Interviewer: We have a nanobody directed at the UPF0102 protein MXAN_3551 from Myxococcus xanthus.

Target: MRRAAPAERREYGNAGEEAAVRFLEAQGWRVRDRNWTCRFGELDVVAERDDLVCFVEVRMRSTATWGDPSHSVSFAKQRRVVKAALRYLFAHDLRGRMFRFDVISVVGRGERATVDHIPGAFDAGM

Starting design: EVQLVESGGGLVQPGGSLTLSCAASGFTFSNYIMAWYRQAPGKKRELVAFINNGGWIFYMDSVKGRFTISRDNAKNSVYLQMNSLRAEDTAVYYCAAIRGGYFSISWGQGTLVTVSS

Predicted starting complex, target first:
């Protein structure tokens, strides 16, 4: 397993987010915000389409699999995303909208990267 | 249809206490995060506290140690015990029900809390 240098990991993460955003836009989503943070958590991408606002967690993966895909976003991370989403809703007055939490996994790099979109990957903590 | 009715607001002196109640109907209460939000005059509505069915509780920093959120699934009710009240706690307090997955937010009408000498 090749461990990337810090700058390369940062560049790799940014490229993955760009791939996720391109995918979302190609599917008709409008990106509202990227890397939105508050004291309690962060949101990688906030996108909307029709009446649906989607909080998208972007994950980068190599071609190697790191265990069960169902554990790709830890329970602790899910809770931080939910906290941030609940604050986002009222910071931006999104009353009357439907909301969903998605995961986008980006495998590979550059224009040949593949995108795996998992709609409704987790919920608000039931 | 989701219905939320807040009660327990009123006028109280600084350092005093109030208990807010929210009675819920029209949905399976245990499937929802129950939350309290507040809106002070001239301010945006802000999240105060939430509680899910599994005991996950959140408080905003300014209320930690003073406010306690709880729920009673048998009575379809959520409560906010507010102690050591300060003038900055003056606001309309809203109960909200938030469902996971494809979720929406349903609101009550609000209950006014005024903390004044």

How does it sit?

Designer: The structures are computed, so every effect on binding is a prediction, not a measurement. Numbering runs sequentially along each chain, without an antibody scheme.

The binder's Phe50 and Trp56 in CDR2, Ile98 and Ile105 in CDR3, and several framework residues cover the target's helical face from Arg79 to Phe90. CDR3 also pairs its backbone with a target strand at Phe99, while CDR1 and CDR2 reach the target's tail, Ala124 to Met126.

Interviewer: Take Asn52→Asp/Ile98→Pro. Asn52 hydrogen-bonds to the backbone of target Gly125, and Ile98 rests against target Leu86.

Designer: That candidate ranks far worse, and no reliable pose emerges. Proline may distort CDR3, or aspartate may suit the tail poorly, but the effects can't be separated. The starting design remains the parent sequence, on which further mutations are made.

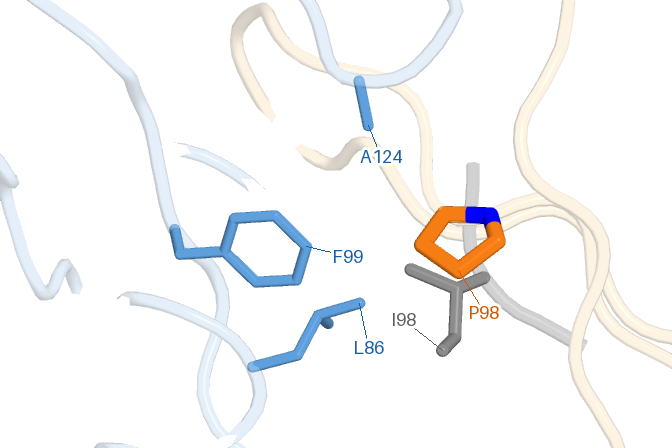
Ile98→Pro is shown near target Leu86, Phe99 and Ala124, with the old side chain gray, the new one orange and target residues blue. The close-ups each come from a single predicted structure, whose polar contacts are dashed; the text goes by what most predictions agree on, which may be fewer bonds.

Interviewer: What about Gly54→Asp/Ile98→Val? Gly54, in CDR2, has no consistent partner, and Ile98 meets target Leu86.

Designer: It ranks better and becomes the parent sequence. Val98 keeps that contact, Asp54 grazes target Met126, and framework Leu47 now meets target Arg87. Valine seems sufficient for this hydrophobic spot, though either mutation could be responsible.

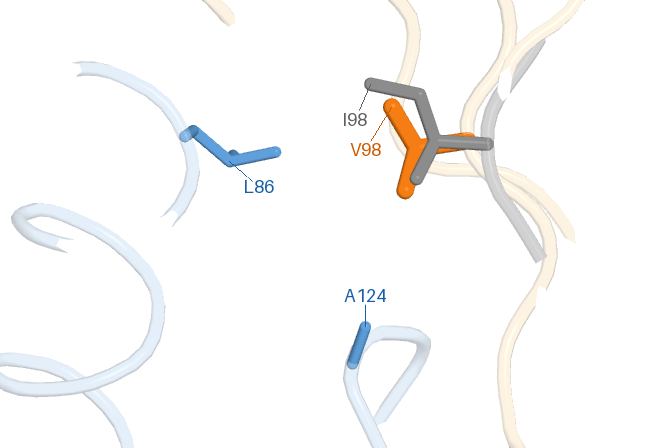
Ile98→Val is shown beside target Leu86 and Ala124.

Interviewer: And Phe58→Leu/Gly100→Gln? Phe58, in CDR2, lies against target Phe40, while Gly100, in CDR3, skims target residues Asp123 to Gly125.

Designer: It underperforms heavily in silico, with no convincing placement. Glutamine may crowd the tail, although losing the aromatic ring could also matter.

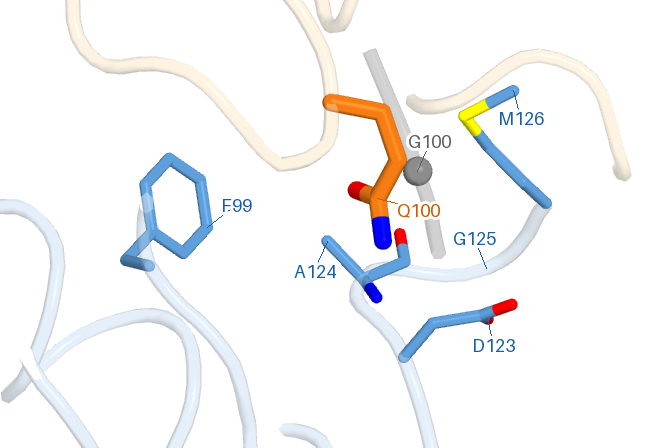
Gly100→Gln is shown with target Phe99 and Asp123 through Met126.

Interviewer: How about Gly100→Glu/Gly101→Ser? Both glycines lightly touch target Asp123 and Ala124.

Designer: This also ranks far worse and lacks a dependable pose. Both of these candidates replace Gly100, which suggests that position needs glycine's small size or flexibility. Glutamate might also repel target Asp123.

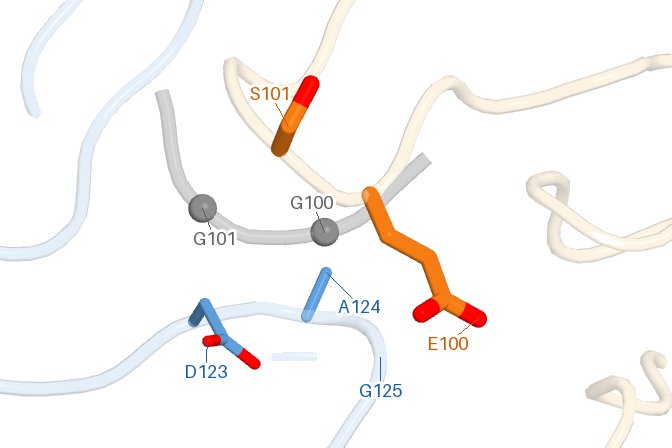
Gly100→Glu/Gly101→Ser is shown near target Asp123, Ala124 and Gly125.

Interviewer: What does Ser104→Arg do alone? This CDR3 serine brushes target Arg97, Met98 and Phe99.

Designer: It ranks about level, so it isn't kept. Arg104 lies along target Gly96 and Met98 and hydrogen-bonds to the Gly96 backbone. Elsewhere, binder Ile33 gains target Gly125, while binder Leu47 loses target Arg87. The gains may only offset that loss and the cost of ordering a long side chain.

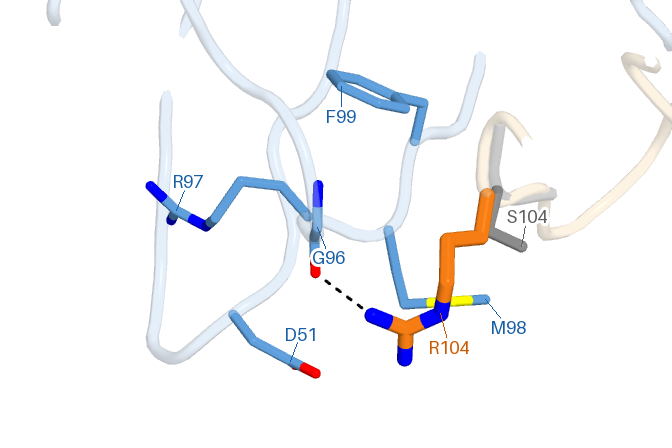
Ser104→Arg is shown with target Asp51 and Gly96 through Phe99.

Interviewer: Consider Trp56→Arg/Ser104→Trp. Trp56 covers target Arg79, Val82 and Lys83, and Ser104 has its light contacts around target Met98.

Designer: The candidate ranks far worse, without a trustworthy pose. Arginine at 56 would put positive charge beside the target's Arg79 and Lys83, a plausible cause, but the bulk added at 104 can't be excluded.

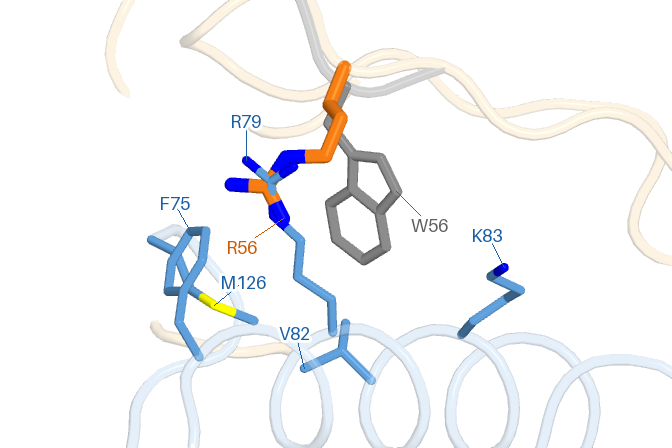
Trp56→Arg is overlaid on the parent sequence's pose, near target Arg79, Val82 and Lys83.

Interviewer: And Ile33→Leu/Arg99→Gly? Ile33, in CDR1, sits against target Ala124, which Arg99 in CDR3 only grazes.

Designer: This outperforms the parent sequence in silico, and both mutations carry forward. Leu33 now meets target Leu86, while Gly99 has no lasting contact. In the framework, Tyr37 hydrogen-bonds to the backbone of target Leu86, Met60 reaches target Phe40 and Arg87, and Trp107 leaves target Arg95. Leucine may fit the helix better, or glycine may let CDR3 settle.

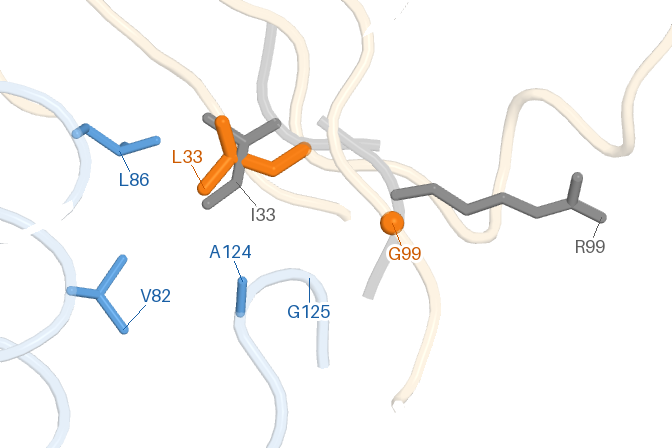
Ile33→Leu/Arg99→Gly is shown with target Val82, Leu86, Ala124 and Gly125.

Interviewer: What about Trp56→Ile alone, replacing the ring over target Arg79, Val82 and Lys83?

Designer: It ranks far worse, and its placement is uncertain. Here the loss belongs to position 56. Being hydrophobic is apparently not enough: tryptophan's broad face probably spans the valine and the long stems of the charged residues as isoleucine cannot.

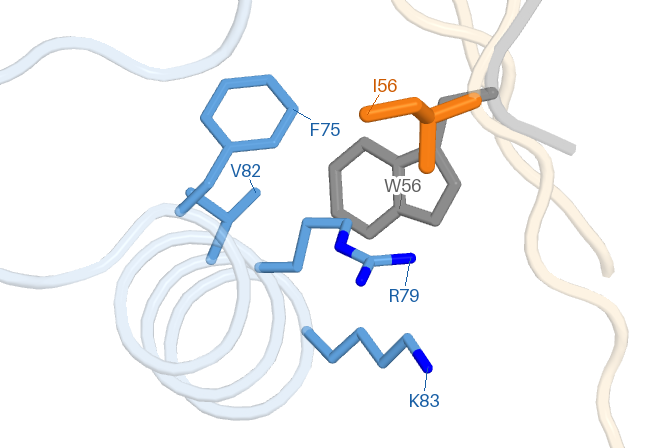
Trp56→Ile is shown beside target Phe75, Arg79, Val82 and Lys83.

Interviewer: How does Gly101→Val/Ser104→Arg fare? Gly101 skims target Phe99, Arg100 and Asp123, and Ser104 now rests on target Met98.

Designer: It ranks better, giving a new parent sequence. Val101 contacts target Gly120. Arg104 forms a salt bridge with target Asp51, hydrogen-bonds to the backbone of target Gly96 and keeps the Met98 contact. The backbone of binder Gly100 also bonds to target Asp123, and binder Leu33 reaches target Gly125. Since Arg104 alone made no difference earlier, valine or the combination may be responsible, though the parent sequence has changed too.

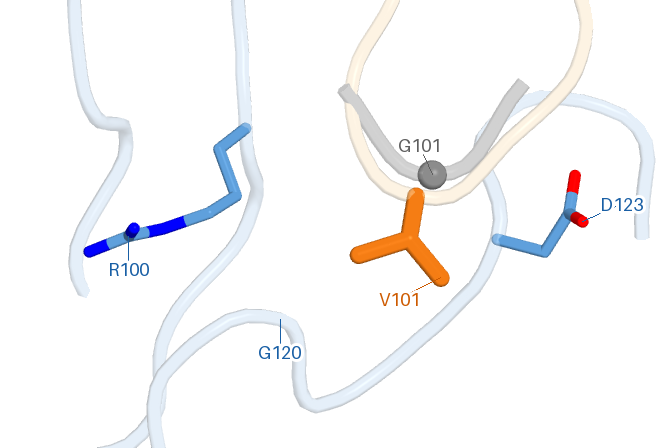
Gly101→Val is shown near target Arg100, Gly120 and Asp123.

Interviewer: And Asn52→Ser/Val98→Ile? Asn52 now touches target Met126 and hydrogen-bonds to its backbone, while Val98 meets target Leu86.

Designer: The ranking is essentially unchanged, so the parent sequence stays. Ile98 holds the same contact. Ser52 only brushes the tail, but binder Asn53 gains a backbone hydrogen bond with target Gly125, which may compensate.

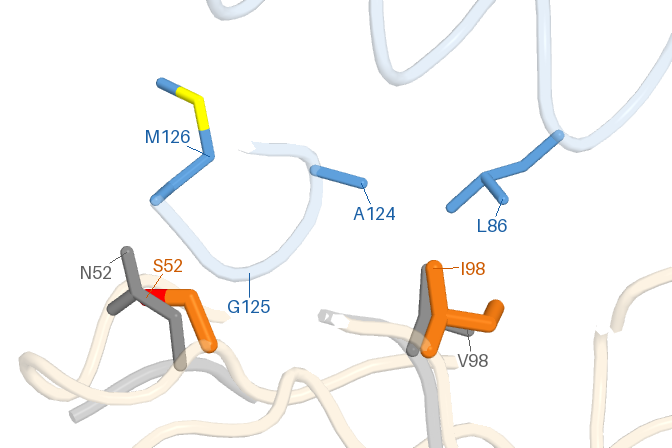
Asn52→Ser/Val98→Ile is shown with target Leu86 and Ala124 through Met126.

Interviewer: Take Phe50→Arg/Gly100→Leu. Phe50 lies on target Lys83 and Leu86, and Gly100's backbone hydrogen-bonds to target Asp123 and Ala124.

Designer: In silico it underperforms by a wide margin, with no credible pose. Arginine could bury a charge beside the target's lysine, and leucine could push CDR3 off the tail. Either might be enough.

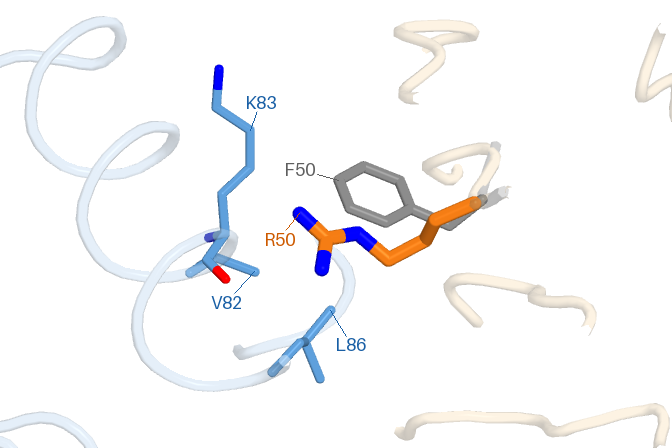
Phe50→Arg is overlaid on the parent sequence's pose, beside target Val82, Lys83 and Leu86.

Interviewer: What about Phe58→Gln/Val98→Tyr? Phe58 touches target Phe40 and Lys83, and Val98 touches target Leu86.

Designer: That ranks far worse. Gln58 retains only the lysine contact, Tyr98 still meets the leucine, and binder Trp56 loses target Val82. A bulky tyrosine might shift the binder on the helix, or the lost contact with target Phe40 might matter.

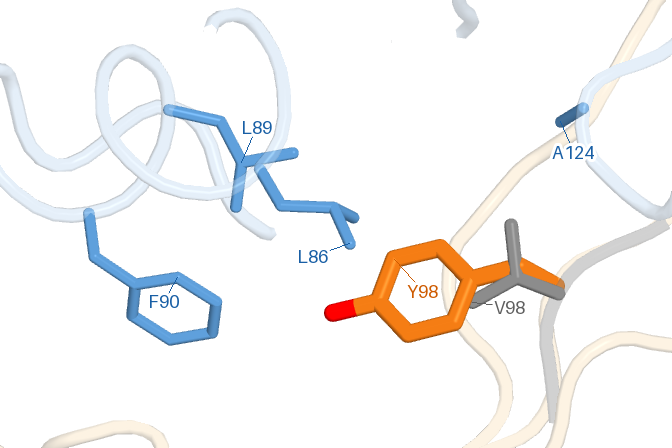
Val98→Tyr is shown near target Leu86, Leu89, Phe90 and Ala124.

Interviewer: And Phe58→Gln/Tyr102→Gln? Phe58 has those same partners. Tyr102, in CDR3, contacts target Leu52, Met98 and Arg100, hydrogen-bonding to the arginine.

Designer: It ranks on a par with the parent sequence and isn't adopted. Gln102 preserves the tyrosine's contacts, and Gln58 lies against target Lys83 and hydrogen-bonds to it. Glutamine seems tolerable at 58, which points to Tyr98 as the likelier problem in the previous candidate.

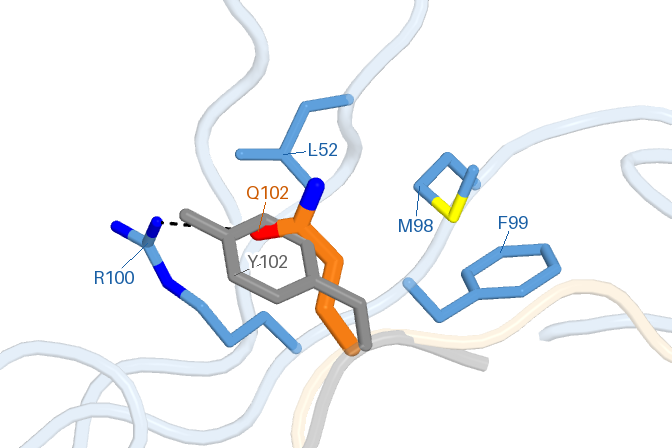
Tyr102→Gln is shown with target Leu52, Met98, Phe99 and Arg100.

Interviewer: What does Asn52→Arg do alone, replacing the asparagine bonded to the backbone of target Met126?

Designer: It outperforms the parent sequence in silico and is carried forward. Arg52 hydrogen-bonds to the backbone of target Ala124 and lies along Gly125 and Met126, and binder Asn31 also meets that methionine. Arginine's reach along the tail seems to outweigh the nearby positive charge of target Arg79, as well as some losses. Binder Leu33 leaves target Gly125, while target Ala124 loses its backbone bond with binder Gly100 and its contact with binder Phe103.

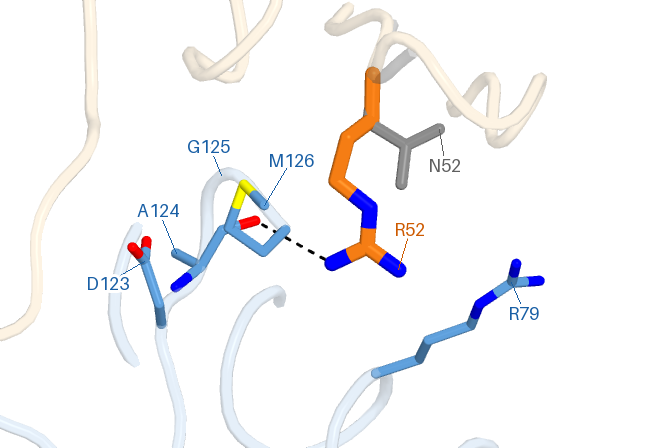
Asn52→Arg is shown near target Arg79 and Asp123 through Met126.

Interviewer: How about Phe103→Gly? This CDR3 ring rests against target Phe99 and Phe101, and its backbone pairs with target Phe99.

Designer: The candidate ranks about the same, so phenylalanine stays. The backbone hydrogen bond survives, and binder Val98 now touches target Phe99, perhaps partly replacing the ring. Binder Leu33 loses its contact with target Leu86, binder Tyr37 its hydrogen bond there, and binder Met60 its contact with target Phe40. The contacts don't fully explain why this costs so little.

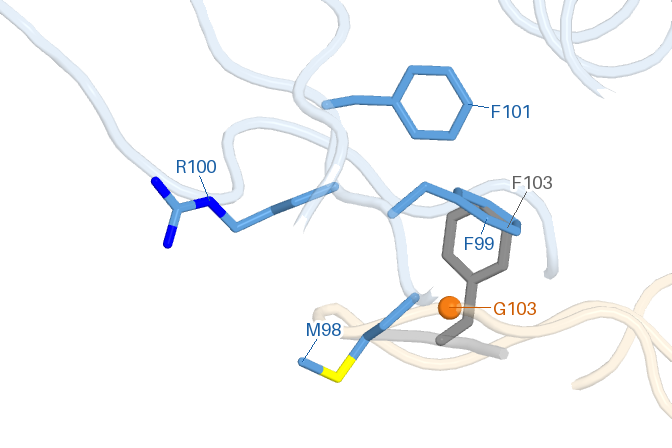
Phe103→Gly is shown with target Met98 through Phe101.

Interviewer: Which design ranks best overall?

Designer: The one carrying Ile33→Leu/Asn52→Arg/Gly54→Asp/Ile98→Val/Arg99→Gly/Gly101→Val/Ser104→Arg.

Its sequence: EVQLVESGGGLVQPGGSLTLSCAASGFTFSNYLMAWYRQAPGKKRELVAFIRNDGWIFYMDSVKGRFTISRDNAKNSVYLQMNSLRAEDTAVYYCAAVGGVYFRISWGQGTLVTVSS

It ranks far better than the starting design, with a confidently predicted interface. In that model, binder Asp54 forms a salt bridge with target Arg79, which may ease the repulsion from binder Arg52.

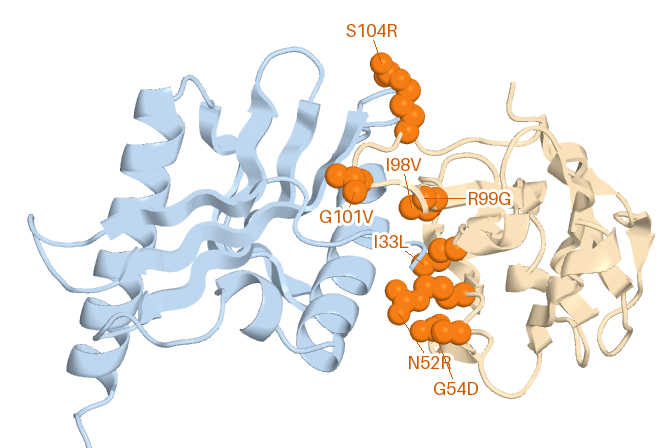
The whole final complex is shown with the target pale blue, the binder pale orange and the side chains that differ from the start as orange spheres.

Interviewer: So what does this target want from a binder?

Designer: Against the target's helix, the predictions favor a broad aromatic at binder position 56, the clearest single requirement. Around target Leu86 they favor modest hydrophobic side chains, leucine at 33 and valine or isoleucine at 98, alongside binder Phe50, with the framework covering target Phe90.

Near the target's tail, they favor arginine at binder position 52 and retaining Gly100, although that glycine is only ever replaced alongside another mutation. The binder's Leu33, Asp54, Gly99, Val101 and Arg104 likewise show gains only in pairs. Along the target's strand, backbone pairing at binder position 103 seems to matter more than the ring, and glutamine is tolerated at 102, as it is at 58.

The predictions argue against isoleucine at 56 and, less directly, against arginine at 50 or 56, proline or tyrosine at 98, and a large side chain at 100.